# Designing a minibinder against a Pantoea phosphatidylethanolamine-binding protein

The target is a phosphatidylethanolamine-binding protein from Pantoea.

Target sequence: MKKLLCAMMLATLPATTLAASVFTLQSKDFSDNALLDKKFAGANKSNPSCTGENISPELNWSAVPAGTRSLALLMTDPVGAKGQGVTHMVAYNIAPDRSAFAQGELTQGKGYTGGKNTPGTQHYYGPCPPAGSGLHHYNFVLIATDLPAGQLKAGLTQTELLSQLKGHAIGAASTVGRFSNE

Starting binder: MKFSEEEIEEILRFLRRNLRNFKGEKVGKEILEDPILFYALFAKPLKYYFGVDSDEEFDFFYEEVSS

Predicted starting complex, target first:
Amino acid sequence: MKKLLCAMMLATLPATTLAASVFTLQSKDFSDNALLDKKFAGANKSNPSCTGENISPELNWSAVPAGTRSLALLMTDPVGAKGQGVTHMVAYNIAPDRSAFAQGELTQGKGYTGGKNTPGTQHYYGPCPPAGSGLHHYNFVLIATDLPAGQLKAGLTQTELLSQLKGHAIGAASTVGRFSNE
Amino acid sequence: MKFSEEEIEEILRFLRRNLRNFKGEKVGKEILEDPILFYALFAKPLKYYFGVDSDEEFDFFYEEVSS
């Protein structure tokens, strides 16, 4: 009877009670480290490397850390511009109870304060890798912060935002989409 | 560790270059001093570019680049 009771208790609870939710970022439009559809690539008639429609992918997240007062979202290509790095999106002042951006919503500038990406725009700038440069990895990074939503002014660069977040980050999650022109 | 000395140096060069690309040494240093920001920016690039798959391997590179 003692051994049977211990076995039943272990079988019913130990994995579920020890499996804490992890702050997780994902997309309905791509799996982590998978290829991005061309429609999510940048659109710019003046740049032949921008072969897409500049539609932002859907992003969703769960298990936002307790004490979060705003979220920040970055999209980066660390090897872009011949290793200098390209910032595709700088978004912050995201409400702590938000759990997703719909497809296209980041392009539309809704639900966040826009910071300045490398081309100098303040919304989603999709992949525009040069033909023949191989696959690029686009890192979507979501940072939970203790800064109140609305505190940070518009137009911060990635560098300026990261300086403001130092000591205020509570947790982070990321996912990667890949893209190449060819 | 599964990385050769050449691979370790390549990964450290990648990290150092990216930390310098944040205009001004101050912000690169601020990222190094914040483990959450460093992990956020570099965990997936190290995993997918270089095969840094475990927390132990990631922590090794974080310690090496911070020294």

Every complex here is a computed model, and every binding outcome is a prediction rather than a measurement.

## Round 1: F14Y+E30F+L37A

Binder F14 touches target P78 and V79, E30 hydrogen-bonds to target S163, and L37 nestles among target I143, L165, K166 and A169. Does F14Y+E30F+L37A reduce predicted binding relative to the start?

Yes, sharply, so the start remains the incumbent. Y14 keeps only P78, F30 cannot make the hydrogen bond, and A37 loses its contacts. Stripping that largely hydrophobic patch probably contributes.

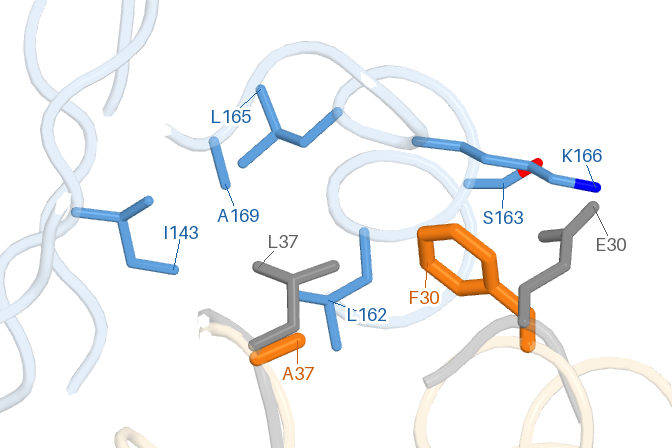
E30F and L37A near target I143, S163 and K166, with old side chains gray, new ones orange and target residues blue. Only one of the repeated predictions is pictured each time, with dashes for its possible hydrogen bonds; the description keeps to bonds found in a majority of the models.

## Round 2: F22M+I36V+P45T

Binder F22 meets target Q158, T159 and L162, I36 lies along target A169 to G171, and P45 touches target P78 and N139. Is F22M+I36V+P45T a predicted gain, loss or neutral change?

Neutral, and the incumbent stays. M22 keeps L162, V36 keeps A169 and G171, and T45 keeps P78, suggesting the lost contacts are dispensable.

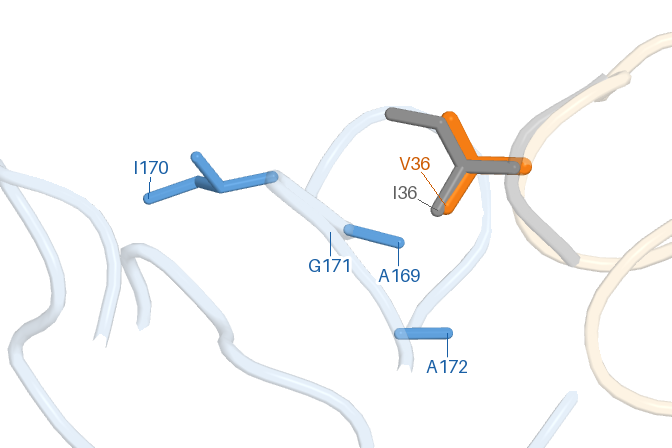
I36V beside target A169, I170 and G171.

## Round 3: K23Y+L41F+D59E

Binder K23 grazes target T159, L41 touches target L162, and D59 has no stable contact. Is K23Y+L41F+D59E predicted to retain, exceed or fall short of the incumbent's binding?

It exceeds it and becomes the incumbent. Y23 rests against target Q158 and L162, F41 adds target L74 and V141, and E59 stays clear. Binder F22 also gains target T76, G85 and V86. Extra buried surface plausibly helps, though no single replacement can be credited.

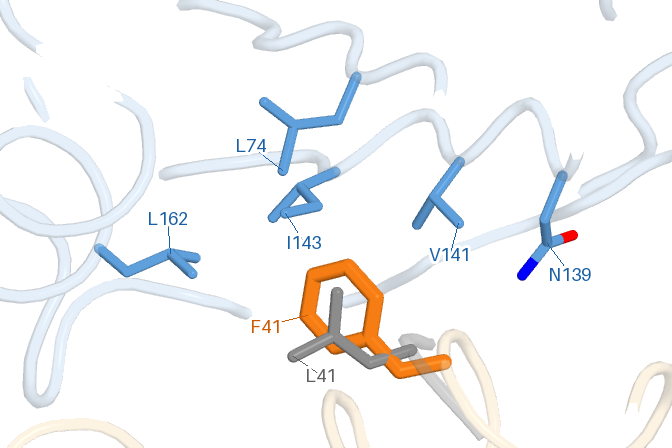
L41F among target L74, V141 and L162.

## Round 4: F41W+Y48H+Y49F

Binder F41 contacts target L74, V141 and L162, Y48 hydrogen-bonds to target D32, and Y49 covers target P78, V79 and H137. Would F41W+Y48H+Y49F be expected to bind better or worse?

Far worse, so it is dropped. W41 adds target I143, H48 bonds to target D32 and N33, and F49 loses V79. The bulky tryptophan may crowd binder L37, which loses I143, but the contacts hardly explain such a fall.

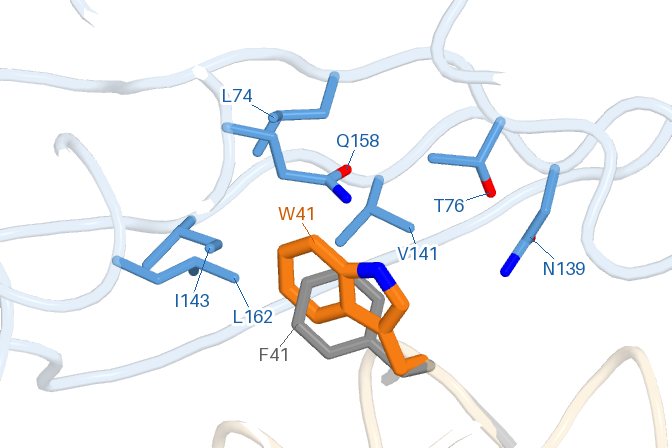
F41W among target L74, V141, I143 and L162.

## Round 5: F41L+F42Y

Binder F41 still sits against target L74, V141 and L162, while F42 has no lasting contact. Is F41L+F42Y a predicted upgrade?

Yes, and it is the new incumbent, keeping Y23 and E59. L41 touches only L162, and Y42 makes no stable contact. The binder shifts, bringing its Y23 to target T159 and its E30 to target S163. The benefit may come from that reseating.

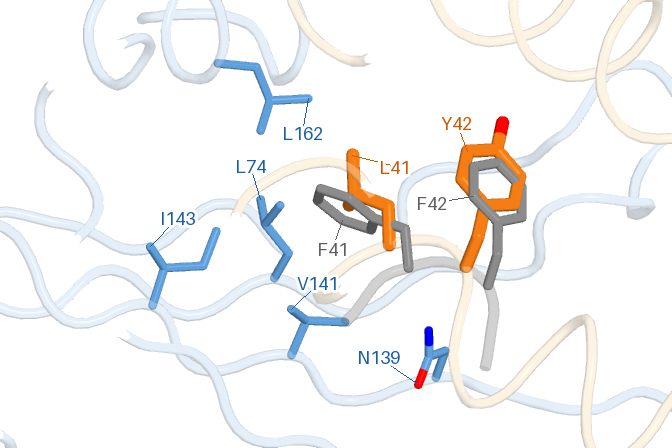
F41L and F42Y, with target L74, V141 and L162.

## Round 6: V27M+E30S+A40I

Binder V27 touches target T159, E30 bonds to target S163, and A40 meets target I143. Does V27M+E30S+A40I weaken modelled binding?

Yes, greatly, and it is discarded. M27 adds target L162 and S163, and I40 moves to target V141 and A172. S30 loses its bond, while binder E33 and D34 lose their links to target K166 and G167. That broken polar network is a likely cost.

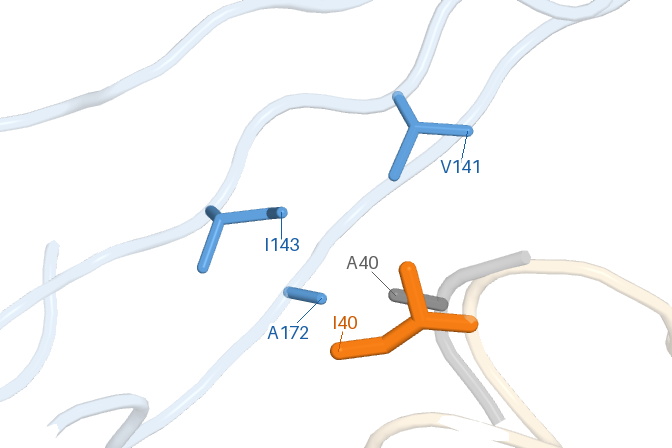
A40I near target V141, I143 and A172.

## Round 7: F22M+Y23F+E59D

Binder F22 touches target T76, P78, G85 and V86, Y23 covers target Q158, T159 and L162, and E59 meets target L5. Should F22M+Y23F+E59D be labelled a predicted gain, loss or neutral?

Neutral, leaving the incumbent in place. M22 keeps G85 and makes a backbone hydrogen bond to T159, while D59 loses L5. F23 keeps all its partners, so the ring seems to matter more than the hydroxyl.

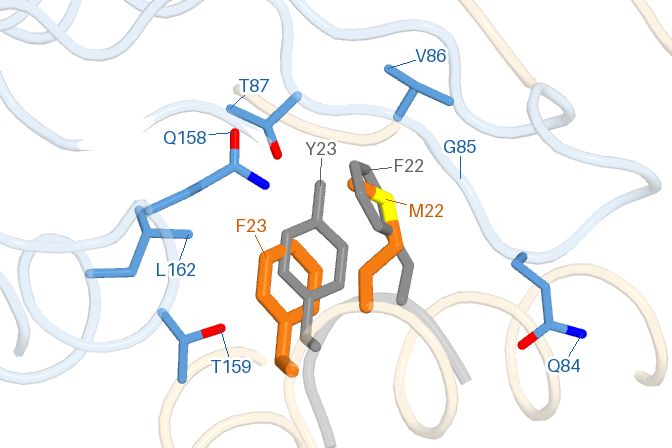
F22M and Y23F near target G85, Q158, T159 and L162.

## Round 8: V27Y+A40Y

Binder V27 and A40 are small residues facing target T159 and I143, respectively. Does V27Y+A40Y retain, exceed or fall short of the incumbent's computed binding?

It falls far short and is set aside. Y27 bonds to the backbone of target L162, and Y40 reaches target A172 and A173. The binder shifts and its E30 loses target S163, suggesting that the rings fit only by displacing it.

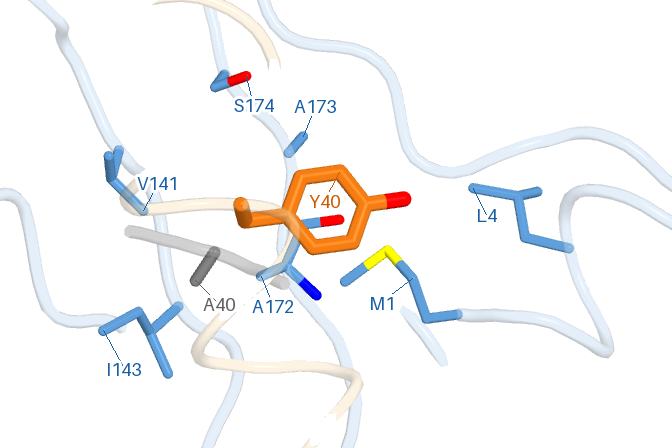
A40Y near target I143, A172 and A173.

## Round 9: F14L+F22Y+P35E

Binder F14 touches target V79, F22 contacts target T76, P78, G85 and V86, and P35 skims target L4 and L5. Would F14L+F22Y+P35E bind better or worse in the model?

Worse, so the incumbent holds. Y22 gains hydrogen bonds to target T87 and the V86 backbone, but L14 and E35 have no stable partners. Since position 22 tolerates methionine, the other replacements are likelier suspects.

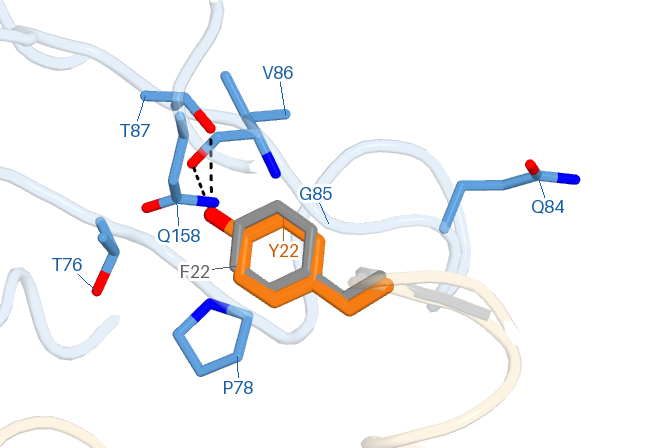
F22Y near target G85, V86 and T87.

## Round 10: Y23Q+L41E

Binder Y23 covers target Q158, T159 and L162, and L41 also touches L162. Is Y23Q+L41E an upgrade in predicted binding?

No, it is a downgrade and is dropped. Q23 only hydrogen-bonds to Q158, and E41 merely brushes its neighbors, including target L74 and L162. Polar groups probably suit this greasy surface poorly, especially a charge that must shed water.

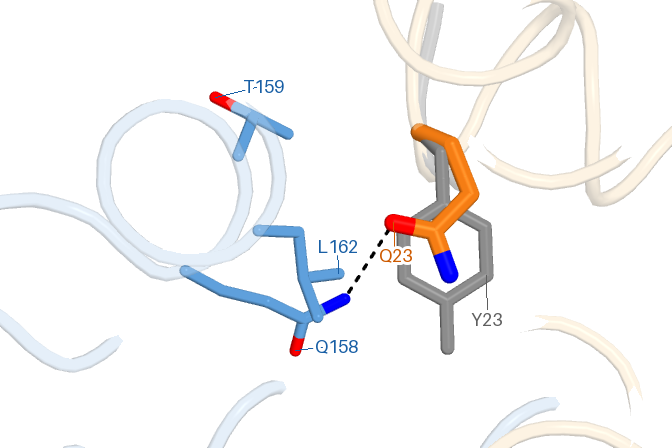
Y23Q beside target Q158, T159 and L162.

## Round 11: E33K+K44E

Binder E33 forms a salt bridge with target K166, and binder K44 forms one with target D32. Is E33K+K44E expected to reduce binding?

Yes, and the incumbent stands. K33 loses its partner, while E44 bonds to target S174 but puts negative charge beside D32. The reversals probably trade attraction for repulsion.

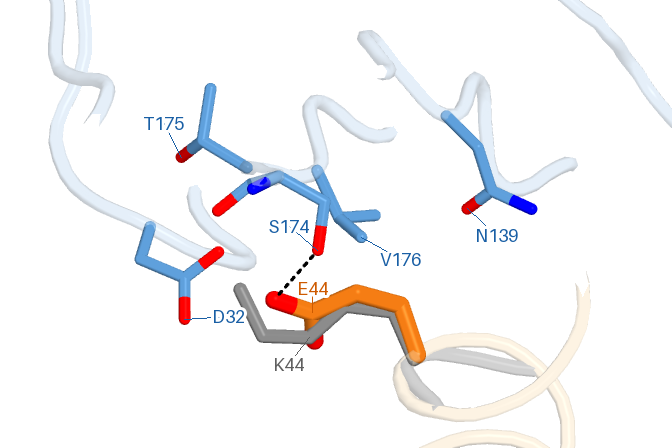
K44E near target D32, S174 and V176.

## Round 12: F22N+E59Y

Binder F22 lies against target T76, P78, G85 and V86, and E59 touches target L5. Does F22N+E59Y count as a predicted gain, loss or neutral change?

Neutral, so it is not adopted. N22 hydrogen-bonds to the P78 backbone and, through its own backbone, to target T159, perhaps offsetting the lost ring. Y59 leaves L5, apparently at little cost.

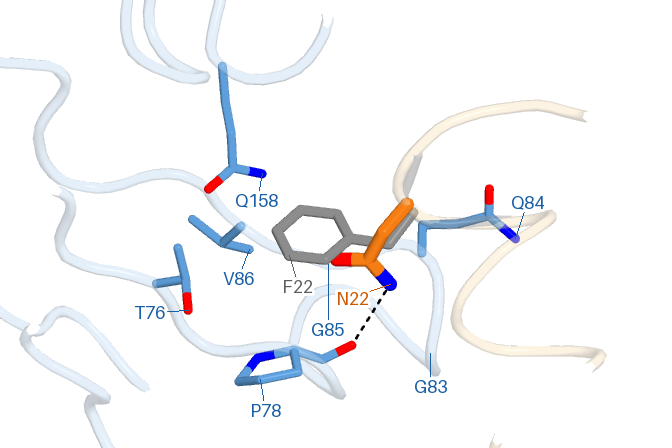
F22N near target T76, P78 and G85.

## Round 13: F14M+P35I+F58Q

Binder F14 meets target V79, P35 grazes target L4 and L5, and F58 has no stable target contact. Will F14M+P35I+F58Q retain, exceed or fall short of the incumbent's predicted binding?

It falls far short and is discarded. None of the new residues holds a contact, and the binder docks differently. The contacts do not explain this; the old residues may support the binder's fold.

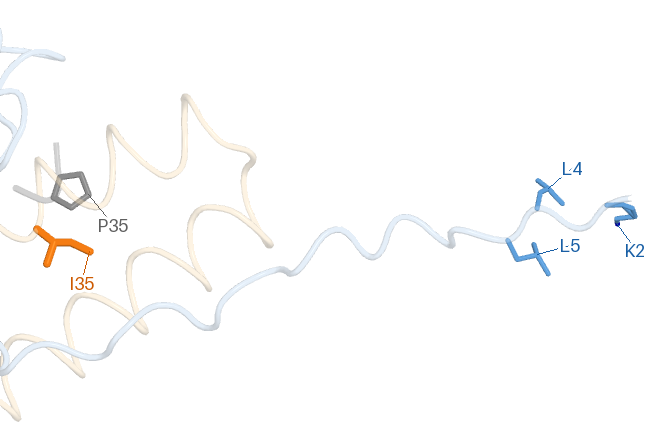
P35I near target K2, L4 and L5.

## Round 14: F14M+E30S+K44S

Binder F14 touches target V79, E30 bonds to target S163, and K44 pairs with target D32. Would F14M+E30S+K44S be predicted to bind better or worse?

Much worse, and the incumbent remains. M14 loses V79, S30 only touches target K166, and S44 bonds to target S174 without reaching D32. Serine appears too short for either original polar link.

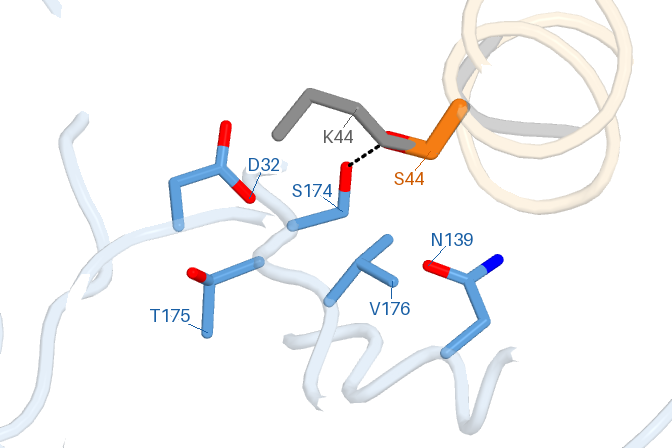
K44S near target D32 and S174.

## Round 15: D34E+Y39F+A40L

Binder D34 bonds to the backbone of target G167, Y39 touches target C6, and A40 meets target I143. Is D34E+Y39F+A40L a computed upgrade?

No, a downgrade, and it is left behind. E34 keeps the bond, F39 loses C6, and L40 spreads onto target V141, A172 and A173. Binder L37 loses target I143 and L165, so bulk at 40 may again disturb the fit.

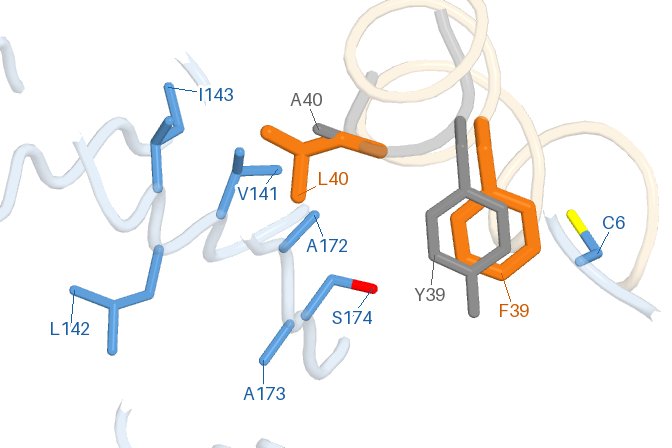
A40L and Y39F near target C6, V141 and I143.

## Round 16: P45G+Y48F

Binder P45 lightly contacts target P78 and N139, while Y48 bonds to target D32 and rests on target N33 and V176. Does P45G+Y48F lower predicted binding?

Yes, so the incumbent stays. F48 keeps its neighbors but lacks the hydroxyl that bonds to D32, and G45 loses contact. The missing bond or a floppier helix could be responsible.

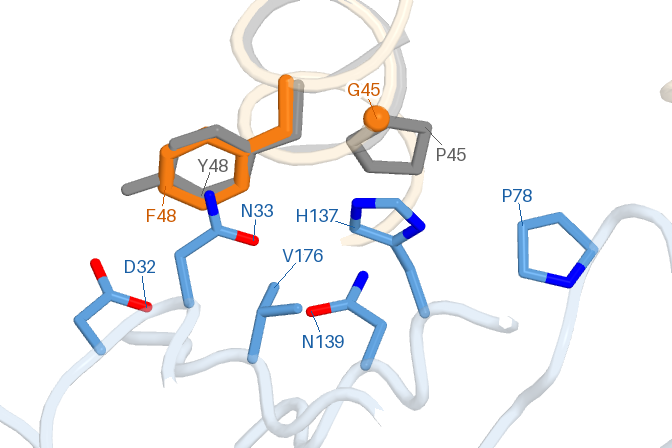
Y48F and P45G near target D32, P78 and V176.

## Round 17: I36P+K44Y+P45R

Binder I36 lines target A169 to G171, K44 pairs with target D32, and P45 skims target P78 and N139. Is I36P+K44Y+P45R a gain, loss or neutral in the model?

A large loss, and it is dropped. P36 keeps only A169, R45 touches P78, and Y44 lies along target S174 to V176 without the salt bridge. Losing that charge pair probably hurts, and proline may distort the helix.

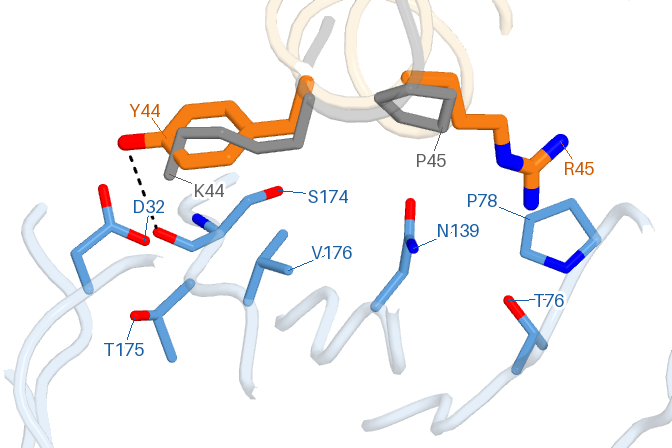
K44Y and P45R near target D32, P78 and S174.

## What this target wants from a binder

The best design comes from round 5 and carries K23Y+F42Y+D59E, with leucine restored at 41. Its modelled interface is confident, and it is predicted to bind far better than the start.

Final binder: MKFSEEEIEEILRFLRRNLRNFYGEKVGKEILEDPILFYALYAKPLKYYFGVDSDEEFEFFYEEVSS

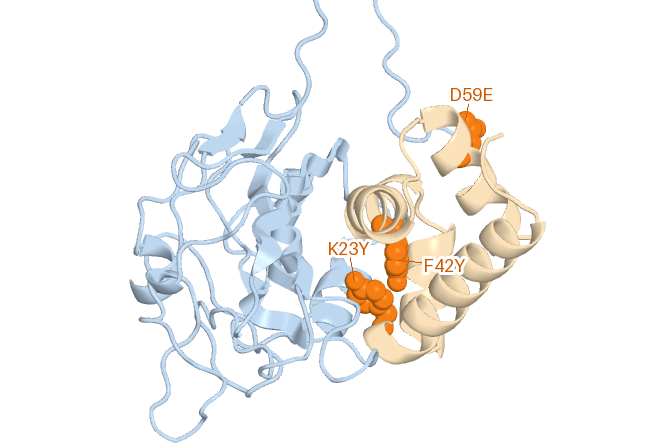
The final complex, with the target pale blue, the binder pale orange and the changed side chains as orange spheres.

Because the replacements come in groups, each position's role is inferred. The predictions favor a hydrophobic center: an aromatic ring at binder 23 against target Q158, T159 and L162, leucine at 37 beside target I143 and L165, and leucine at 41 on target L162. They favor small residues at 27 and 40, and keeping F14 against target V79. Y42 belongs to the best design but has no evident direct role.

Around that center, the models favor matched polar partners: binder E30 with target S163, E33 with target K166, D34 with the target's G167 backbone, and both K44 and Y48 with target D32. Binder positions 22 and 59 appear tolerant.

The predictions argue against reversing those charges, shortening E30 or K44, placing charge at 41, or adding bulk at 27 and 40. Larger side chains often touch more of this target in designs expected to bind less well.